The binder covers a patch of β-strands and adjoining loops on the GHKL domain-containing protein of Clostridium perfringens, a surface where a few hydrophobic side chains lie among many polar and charged ones.

Target sequence: MTFDEKIQEVTNYNKKLLNNSLINALLNKLYEECNSNNILFDSDCYIPSNICITDLELVNIFNNLSSNAFEACIKQDNTESKWINFKSYVKDDNLLIYQNNSFNGYIKFRNDRLITTKKNKKLHGIGVESIKHIVNEANGMALVKVDKENREFKFLIKIPVAME

Starting binder, a 115-residue nanobody: QVQLQESGGGLVQAGGSLRLSCAASGSIDSFYRYTWYRQAPGKQREWVATMSRTGNINYASSVEGRFTLSRDNAKNTVYLQMNSLKPEDTAVYYCNLRDDDPSYWGQGTQVTVSS

Modelled complex:
């Protein structure tokens, strides 16, 4: 390996770290917020460089998932387990993103809605419908499941990766 | 499919200790939640303690400082060390492990704390 090849290898390694660092930084910030609020947080995310969405779209997906999960946990009382989990990996030419979190078991709007947090929707960024739009435009899939018995939200997002 | 079996329950005097075990029939490395619950007769199920996959632990305030949650991945076992037991700790204790879908439950082990 020549000196120039060693320099290029180090430069390529730094580019790979930078490409992952946007999501890593977001998840590290969520980890710190979770620790401050007695919420267990785990992540095991691999983000490939060749996904069929933009970096901004990917960041918007993770921000929306993070904001929704954190808000759900904050609404729980202190006698309940509070936790957030992220996992991502590539399988069958797709990036799979799993995001699960605990919640208090209530998912309907109140009839006295003027007191609700709905006016804060604009402050939370992209909603679930925006995630579905981004993913569908990339020929992917977004699935949301609610497990009321275990008080758990489950998100599965599937996004194609480009052939290299 | 993973099967869970709790053990280590029994009758103990107040102030005593017990160690509960939750043995799994397969690897527990892939789960993201390792939880103990308890349920006394006629009461709703109560959360006791949860461990994340990376080993961070939260306890219910009623047991913090007295109970210790741990796991041994090589033995596929989750533990609950219960010290300074009180009559209020009397319940059936359940182990719950979660992955993507479904959640796995054991059948429970009875803990009875006499005054």
């Amino acid at each position: 390996m020549t000196f120039d090849e060693k320099i290029q290898e180090v430069t390529n390694y730094n580019k790979k770290l930078l490409n992952n660092s946007l999501i890593n930084a977001l998840l590290n910030k969520l980890y710190e917020e979770c620790n401050s609020n007695n919420i267990l947080f785990d992540s095991d995310c691999y983000i490939p460089s060749n996904i069929c969405i933009t970096d901004l779209e990917l960041v918007n997906i993770f921000n929306n998932l993070s904001s929704n999960a954190f808000e759900a946990c904050i609404k729980q009382d202190n006698t309940e387990s509070k936790w957030i989990n992220f996992k991502s990996y590539v399988k069958d030419d797709n990036l799979l993103i799993y995001q699960n979190n605990s919640f208090n078991g209530y998912i309907k709007f109140r009839n006295d809605r003027l007191i609700t947090t709905k006016k804060n929707k604009k402050l939370h960024g992209i909603g679930v419908e925006s995630i579905k739009h981004i993913v569908n435009e990339a020929n992917g899939m977004a699935l949301v499941k609610v497990d009321k018995e275990n008080r758990e939200f489950k998100f599965l997002i599937k996004i194609p990766v480009a052939m290299e | 499919q993973v099967q869970l079996q709790e053990s280590g329950g029994g009758l103990v005097q107040a102030g005593g200790s017990l160690r509960l075990s939750c043995a799994a029939s397969g690897s527990i490395d892939s789960f993201y939640r390792y939880t103990w619950y308890r349920q006394a007769p006629g009461k709703q199920r109560e959360w006791v303690a949860t461990m994340s996959r990376t080993g961070n632990i939260n306890y219910a305030s009623s047991v913090e400082g007295r109970f210790t949650l741990s796991r041994d991945n090589a033995k596929n076992t989750v533990y609950l060390q219960m010290n300074s037991l009180k009559p209020e700790d009397t319940a059936v204790y359940y182990c719950n492990l979660r992955d993507d879908d479904p959640s796995y439950w054991g059948q429970g082990t009875q803990v009875t704390v006499s005054s």

Numbering is sequential along each chain, with no antibody scheme. All structures and binding effects here come from computation, and none is measured.

In the starting model, the binder's CDR1 loop rests on target Trp83, CDR2 covers Leu40 and Asp42, and CDR3 reaches Asn150, Glu152 and Lys154. Each step mutates the best design so far, called the reference, and is judged against it.

## Step 1: CDR2 position 52

Under p.Ser52Thr, predicted affinity moves downward. The binder's serine forms a hydrogen bond with target Asp42, whereas threonine only presses against Asp42 and Leu40. In this setting, the added packing apparently fails to repay the lost bond. The starting design remains the reference.

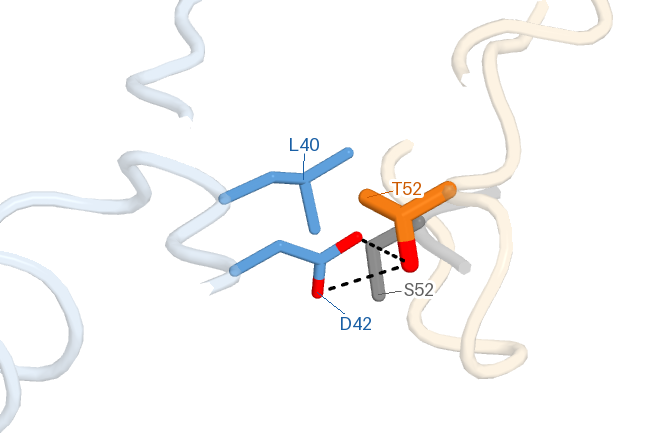
The p.Ser52Thr site, with the old side chain in gray, the new one in orange, and target Leu40 and Asp42 in blue. The close-ups each come from a single predicted structure, whose polar contacts are dashed; the text goes by what most predictions agree on, which may be fewer bonds.

## Step 2: Positions 33, 50 and 52

For p.Arg33Ser, p.Thr50Tyr and p.Ser52Tyr together, the prediction is a steep decline from the reference. In CDR1, Arg33 makes a salt bridge with target Asp42 and leans on Trp83, while Thr50 and Ser52 of CDR2 hydrogen-bond to target Ser81 and Asp42, respectively. The variant cannot be placed reliably and is dropped. Two new rings may crowd the interface, but no single mutation can be blamed.

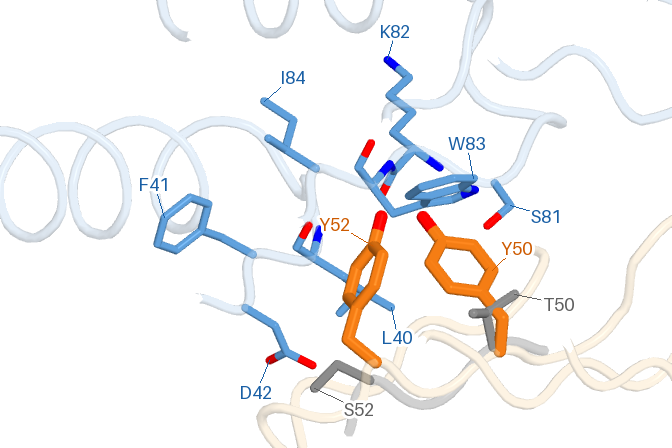
Mutations p.Ser52Tyr and p.Thr50Tyr, laid onto the reference pose near target Leu40, Asp42, Ser81 and Trp83.

## Step 3: Positions 33, 50 and 98

Swapping in p.Arg33Ile, p.Thr50Ile and p.Arg98Gly is expected to leave a far weaker binder. The mutations remove the side chains that bond to target Asp42, Ser81 and, from CDR3, Asn150 and Glu152. Losing so much polar pairing is a plausible cause, though no dependable complex emerges to support it. The reference stands.

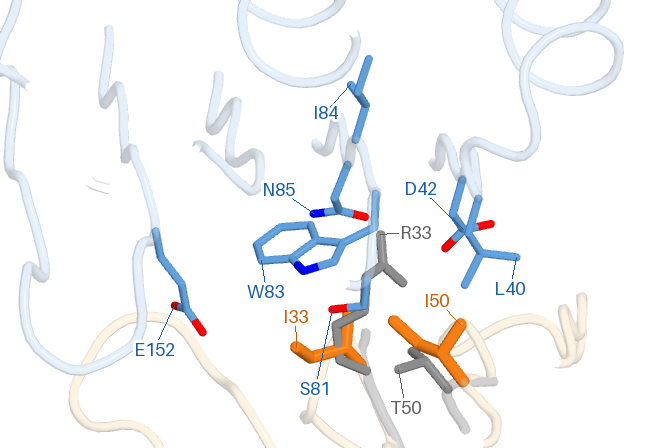
Mutations p.Arg33Ile and p.Thr50Ile, with target Leu40, Asp42, Ser81 and Trp83.

## Step 4: CDR3 position 103

Modelled binding with p.Ser103Trp worsens, so serine stays. It only grazes target Asn150, and the variant's binding geometry is uncertain, so the contacts do not explain the loss. A residue that makes little contact is not necessarily free to grow.

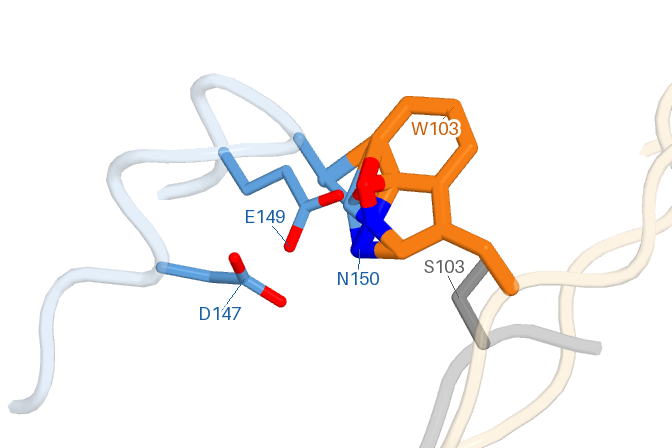
Mutation p.Ser103Trp, with target Asp147, Glu149 and Asn150.

## Step 5: CDR2 position 58

Once p.Asn58Trp is in the sequence, computed affinity is much lower. The binder's asparagine hydrogen-bonds to both the backbone and side chain of target Asn38 and lies against Leu40. The tryptophan variant has no trustworthy placement, perhaps because a rigid, bulky ring cannot reproduce the amide's bonds. It is discarded.

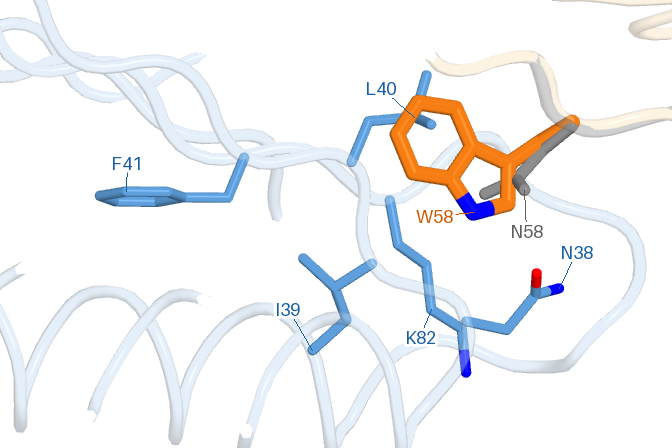
Mutation p.Asn58Trp, laid onto the reference pose beside target Asn38, Leu40 and Lys82.

## Step 6: CDR2 position 57

Under p.Ile57Thr, predicted affinity moves upward, making this variant the reference. Both side chains merely brush target Leu40, so the benefit may be indirect. Nearby, binder Asn56 and Asn58 gain hydrogen bonds to the target backbone at Phe41 and Lys82, respectively, which suggests that the loop settles differently. Binder Arg33 also switches its salt bridge from target Asp42 to Glu152.

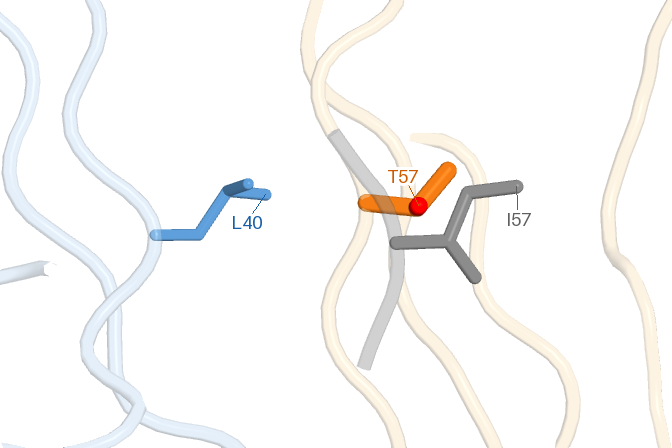
Mutation p.Ile57Thr, with target Leu40.

## Step 7: CDR2 position 56

For p.Asn56Trp, the computed result is a large decline from the reference, which is retained. The mutation removes the asparagine that bonds to the backbone of target Phe41, and the resulting complex is too uncertain to interpret. The size of tryptophan may matter more than the missing bond.

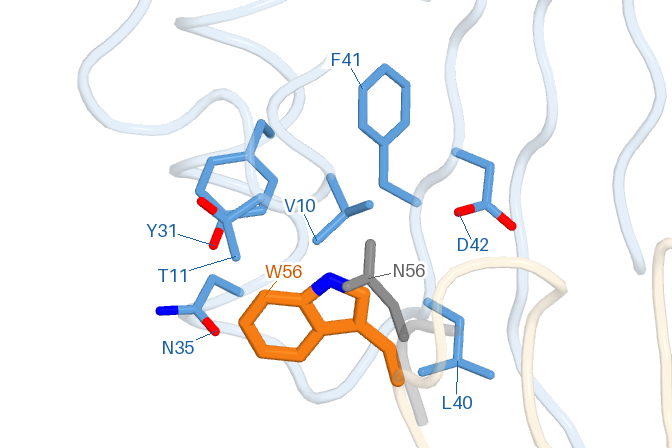
Mutation p.Asn56Trp, with target Tyr31, Asn35, Leu40 and Phe41.

## Step 8: CDR2 position 58

Swapping in p.Asn58Gln is predicted to give a stronger binder. Glutamine keeps the hydrogen bonds to the target backbone at Asn38 and Lys82, still lies against Leu40, and adds a bond to Ser81. It carries the same amide as asparagine on an arm one carbon longer, and that reach probably suits this polar site.

Elsewhere, binder Tyr32 gains contacts with target Asn85 and Asn100, binder Arg33 returns from Glu152 to Asp42, and binder Asn56 loses its bond to Phe41. Gln58 joins Thr57 in the reference.

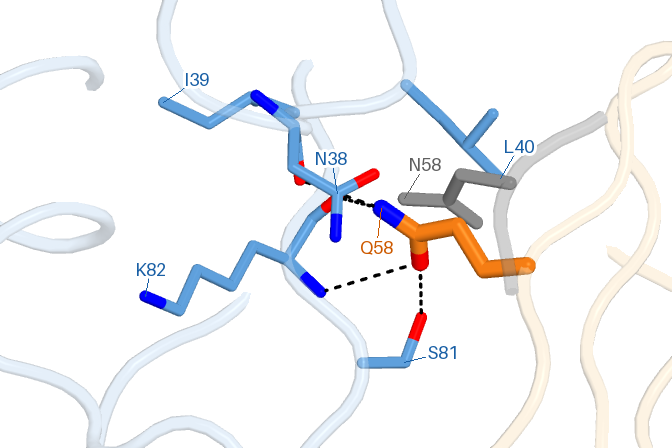
Mutation p.Asn58Gln, with target Asn38, Leu40, Ser81 and Lys82.

## Step 9: Positions 52, 53 and 100

With p.Ser52Leu, p.Arg53Tyr and p.Asp100Tyr, modelled binding holds about level. In CDR2, Leu52 fits against target Leu40, Asp42 and Trp83, where serine now makes little contact. Tyr53 keeps the bond from its own backbone to target Asp42 and also meets Asp44. In CDR3, Tyr100 trades a salt bridge with target Lys87 for packing against Tyr98 and Lys154.

Binder Tyr32, however, loses its recently gained contacts. Gains and losses may cancel, and the reference is unchanged.

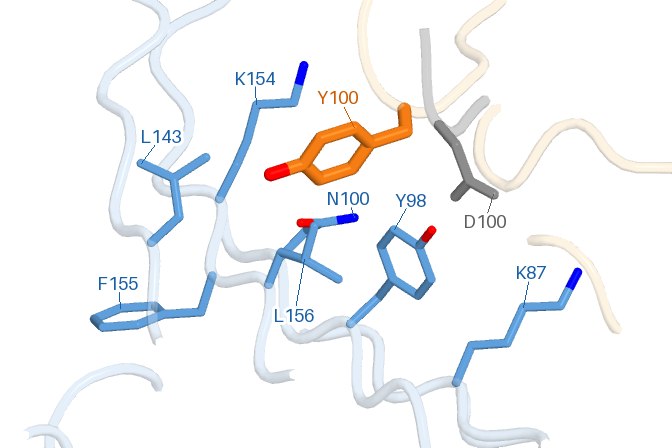
Mutation p.Asp100Tyr, with target Lys87, Tyr98, Asn100 and Lys154.

## Step 10: CDR2 position 52

Once p.Ser52Arg is in place, expected affinity is far lower, and serine is kept. A positive charge near target Asp42 looks attractive, since serine scarcely touches that residue or Leu40. Yet no credible bound arrangement results, possibly because the site cannot house a side chain both long and charged.

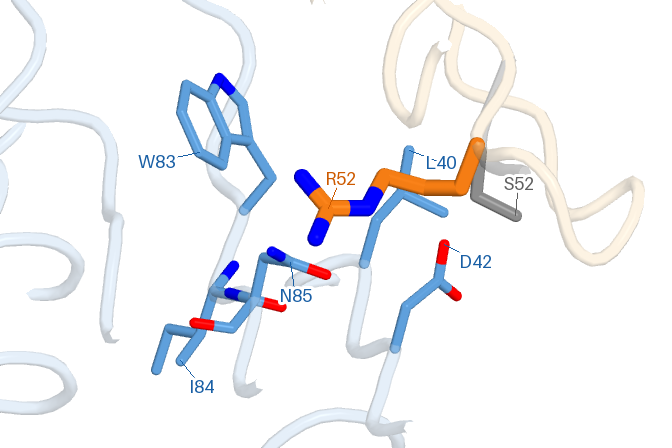
Mutation p.Ser52Arg, laid onto the reference pose near target Leu40, Asp42 and Trp83.

## Step 11: Positions 33, 53 and 99

Under p.Arg33Ile, p.Arg53Asp and p.Asp99Glu, predicted affinity falls sharply. In the reference, both arginines engage target Asp42, Arg33 by a salt bridge and Arg53 through its backbone, while binder Asp99 only skims target Lys154. Removing two positive charges and adding a negative one near Asp42 could cause repulsion, though the variant's position is unresolved. None of these mutations is kept.

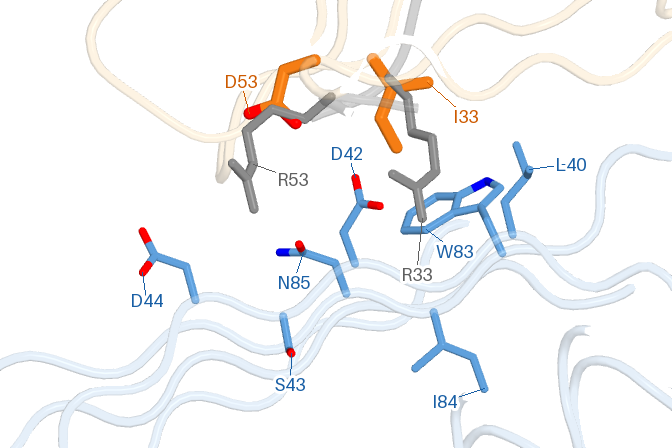
Mutations p.Arg33Ile and p.Arg53Asp, laid onto the reference pose near target Asp42, Asp44 and Trp83.

## Step 12: CDR3 position 100

For p.Asp100Tyr alone, the prediction is an improvement over the reference, and the mutation is carried forward. The salt bridge to target Lys87 disappears, but the ring lies against target Tyr98, Asn100, Lys154 and Phe155, and the binder's backbone still bonds to Lys154. Broad aromatic packing seems worth more here than the charge pair. This also suggests that the two CDR2 mutations of step 9, taken together, offset a useful change.

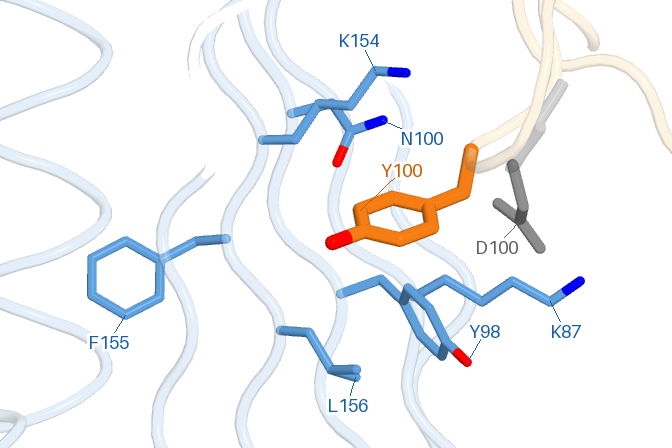
Mutation p.Asp100Tyr, with target Lys87, Tyr98, Asn100, Lys154 and Phe155.

## Step 13: Positions 33, 56 and 100

Swapping in p.Arg33Val, p.Asn56Ala and p.Tyr100His is expected to strengthen binding. Val33 stays against target Trp83 but gives up arginine's salt bridge to Asp42 and its bonds to the Leu40 and Ile84 backbone. Ala56, like asparagine, hardly meets target Leu40. His100 covers a smaller patch than tyrosine, resting on target Lys87 and Tyr98.

Binder Arg53 now forms the salt bridge to Asp42, which may compensate, although its backbone and binder Thr54 lose their hydrogen bonds there. All three mutations enter the reference, and their contributions cannot be separated.

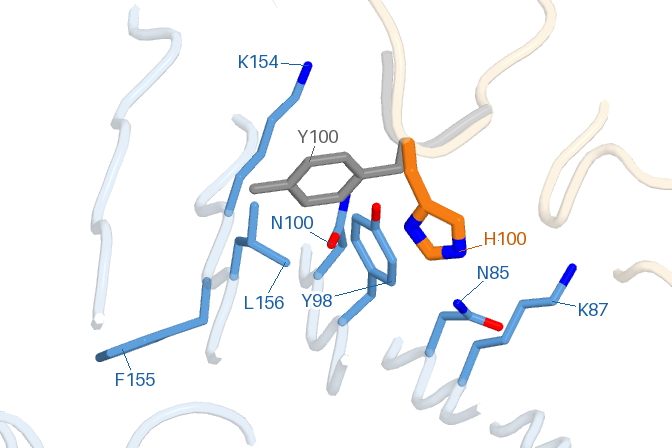
Mutation p.Tyr100His, with target Lys87, Tyr98, Asn100 and Lys154.

## Step 14: Positions 33, 54 and 103

Computed binding with p.Val33Arg, p.Thr54Ser and p.Ser103Asn worsens. Binder Arg33 recovers its earlier contacts, Ser54 hydrogen-bonds to target Asp42, and Asn103 lightly touches target Asp147, Asn150 and Glu152. Meanwhile, binder Arg53 loses its salt bridge to Asp42. The two arginines may compete for one carboxylate, so restored bonds need not bring a net gain. The reference stays.

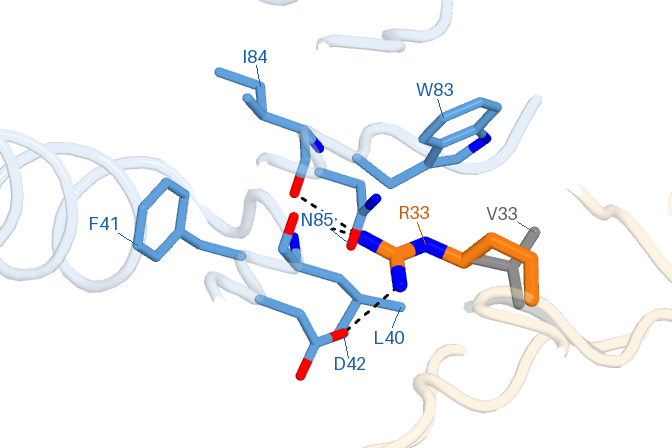
Mutation p.Val33Arg, with target Leu40, Asp42, Trp83 and Ile84.

## Step 15: Positions 32, 57 and 98

Once p.Tyr32Asp, p.Thr57Ser and p.Arg98Tyr are in the sequence, predicted affinity is lower. In CDR1, Asp32 still meets target Asn85 and Asn100 but lacks tyrosine's contact with Trp83 and its bond to Glu152. Binder Tyr98 touches Glu152 but cannot replace arginine's salt bridge, and position 57 remains marginal. Weaker pairing with Glu152 is one likely cost, and the variant is set aside.

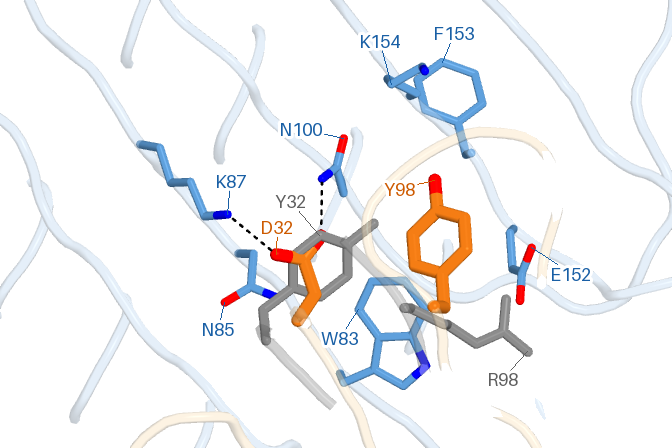
Mutations p.Arg98Tyr and p.Tyr32Asp, with target Trp83, Asn85, Asn100 and Glu152.

## Step 16: CDR2 position 56

Under p.Ala56Gln, modelled affinity hardly moves, so alanine remains. Alanine makes only glancing contact with target Leu40, whereas glutamine hydrogen-bonds to the backbone of Phe41. Such a bond may be worth little if it merely replaces one with water.

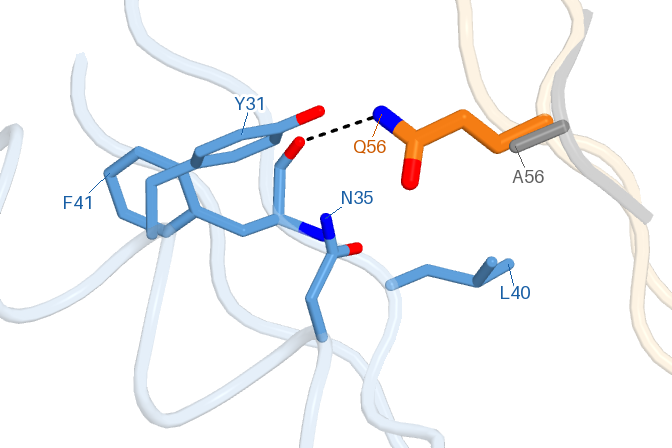
Mutation p.Ala56Gln, with target Tyr31, Asn35, Leu40 and Phe41.

## What this target wants

The best design is the reference from step 13, which carries p.Arg33Val, p.Asn56Ala, p.Ile57Thr, p.Asn58Gln and p.Asp100His. It is predicted to bind far better than the start, and its interface is modelled with confidence.

Final sequence: QVQLQESGGGLVQAGGSLRLSCAASGSIDSFYVYTWYRQAPGKQREWVATMSRTGATQYASSVEGRFTLSRDNAKNTVYLQMNSLKPEDTAVYYCNLRDHDPSYWGQGTQVTVSS

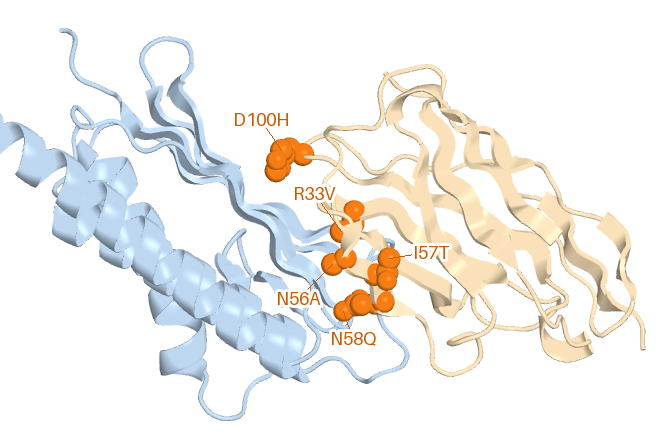
The whole final complex, with the target in pale blue, the binder in pale orange, and side chains that differ from the start as orange spheres.

The predictions favor a binder that covers target Trp83 and Leu40 while pairing with the polar groups around them. Binder Tyr32, Val33 and Arg98 gather on Trp83, with Tyr32 and Arg98 also engaging Glu152. Binder Thr50, Ser52 and Gln58 cover Leu40. Framework Trp47 rests on target residues 79 to 81 and Trp105 on Asn150, though neither tryptophan is tested.

Single mutations give the clearest preferences: threonine at binder position 57, glutamine's longer amide at 58, and an aromatic ring over aspartate at 100. Combined mutations suggest, less firmly, keeping a small polar residue at 50, tyrosine at 32, arginine at 98, and one arginine paired with target Asp42, supplied from either 33 or 53.

The predictions disfavor tryptophan at binder positions 56, 58 and 103, threonine or arginine in place of Ser52, and combinations that leave target Asp42 or Glu152 without a positive partner.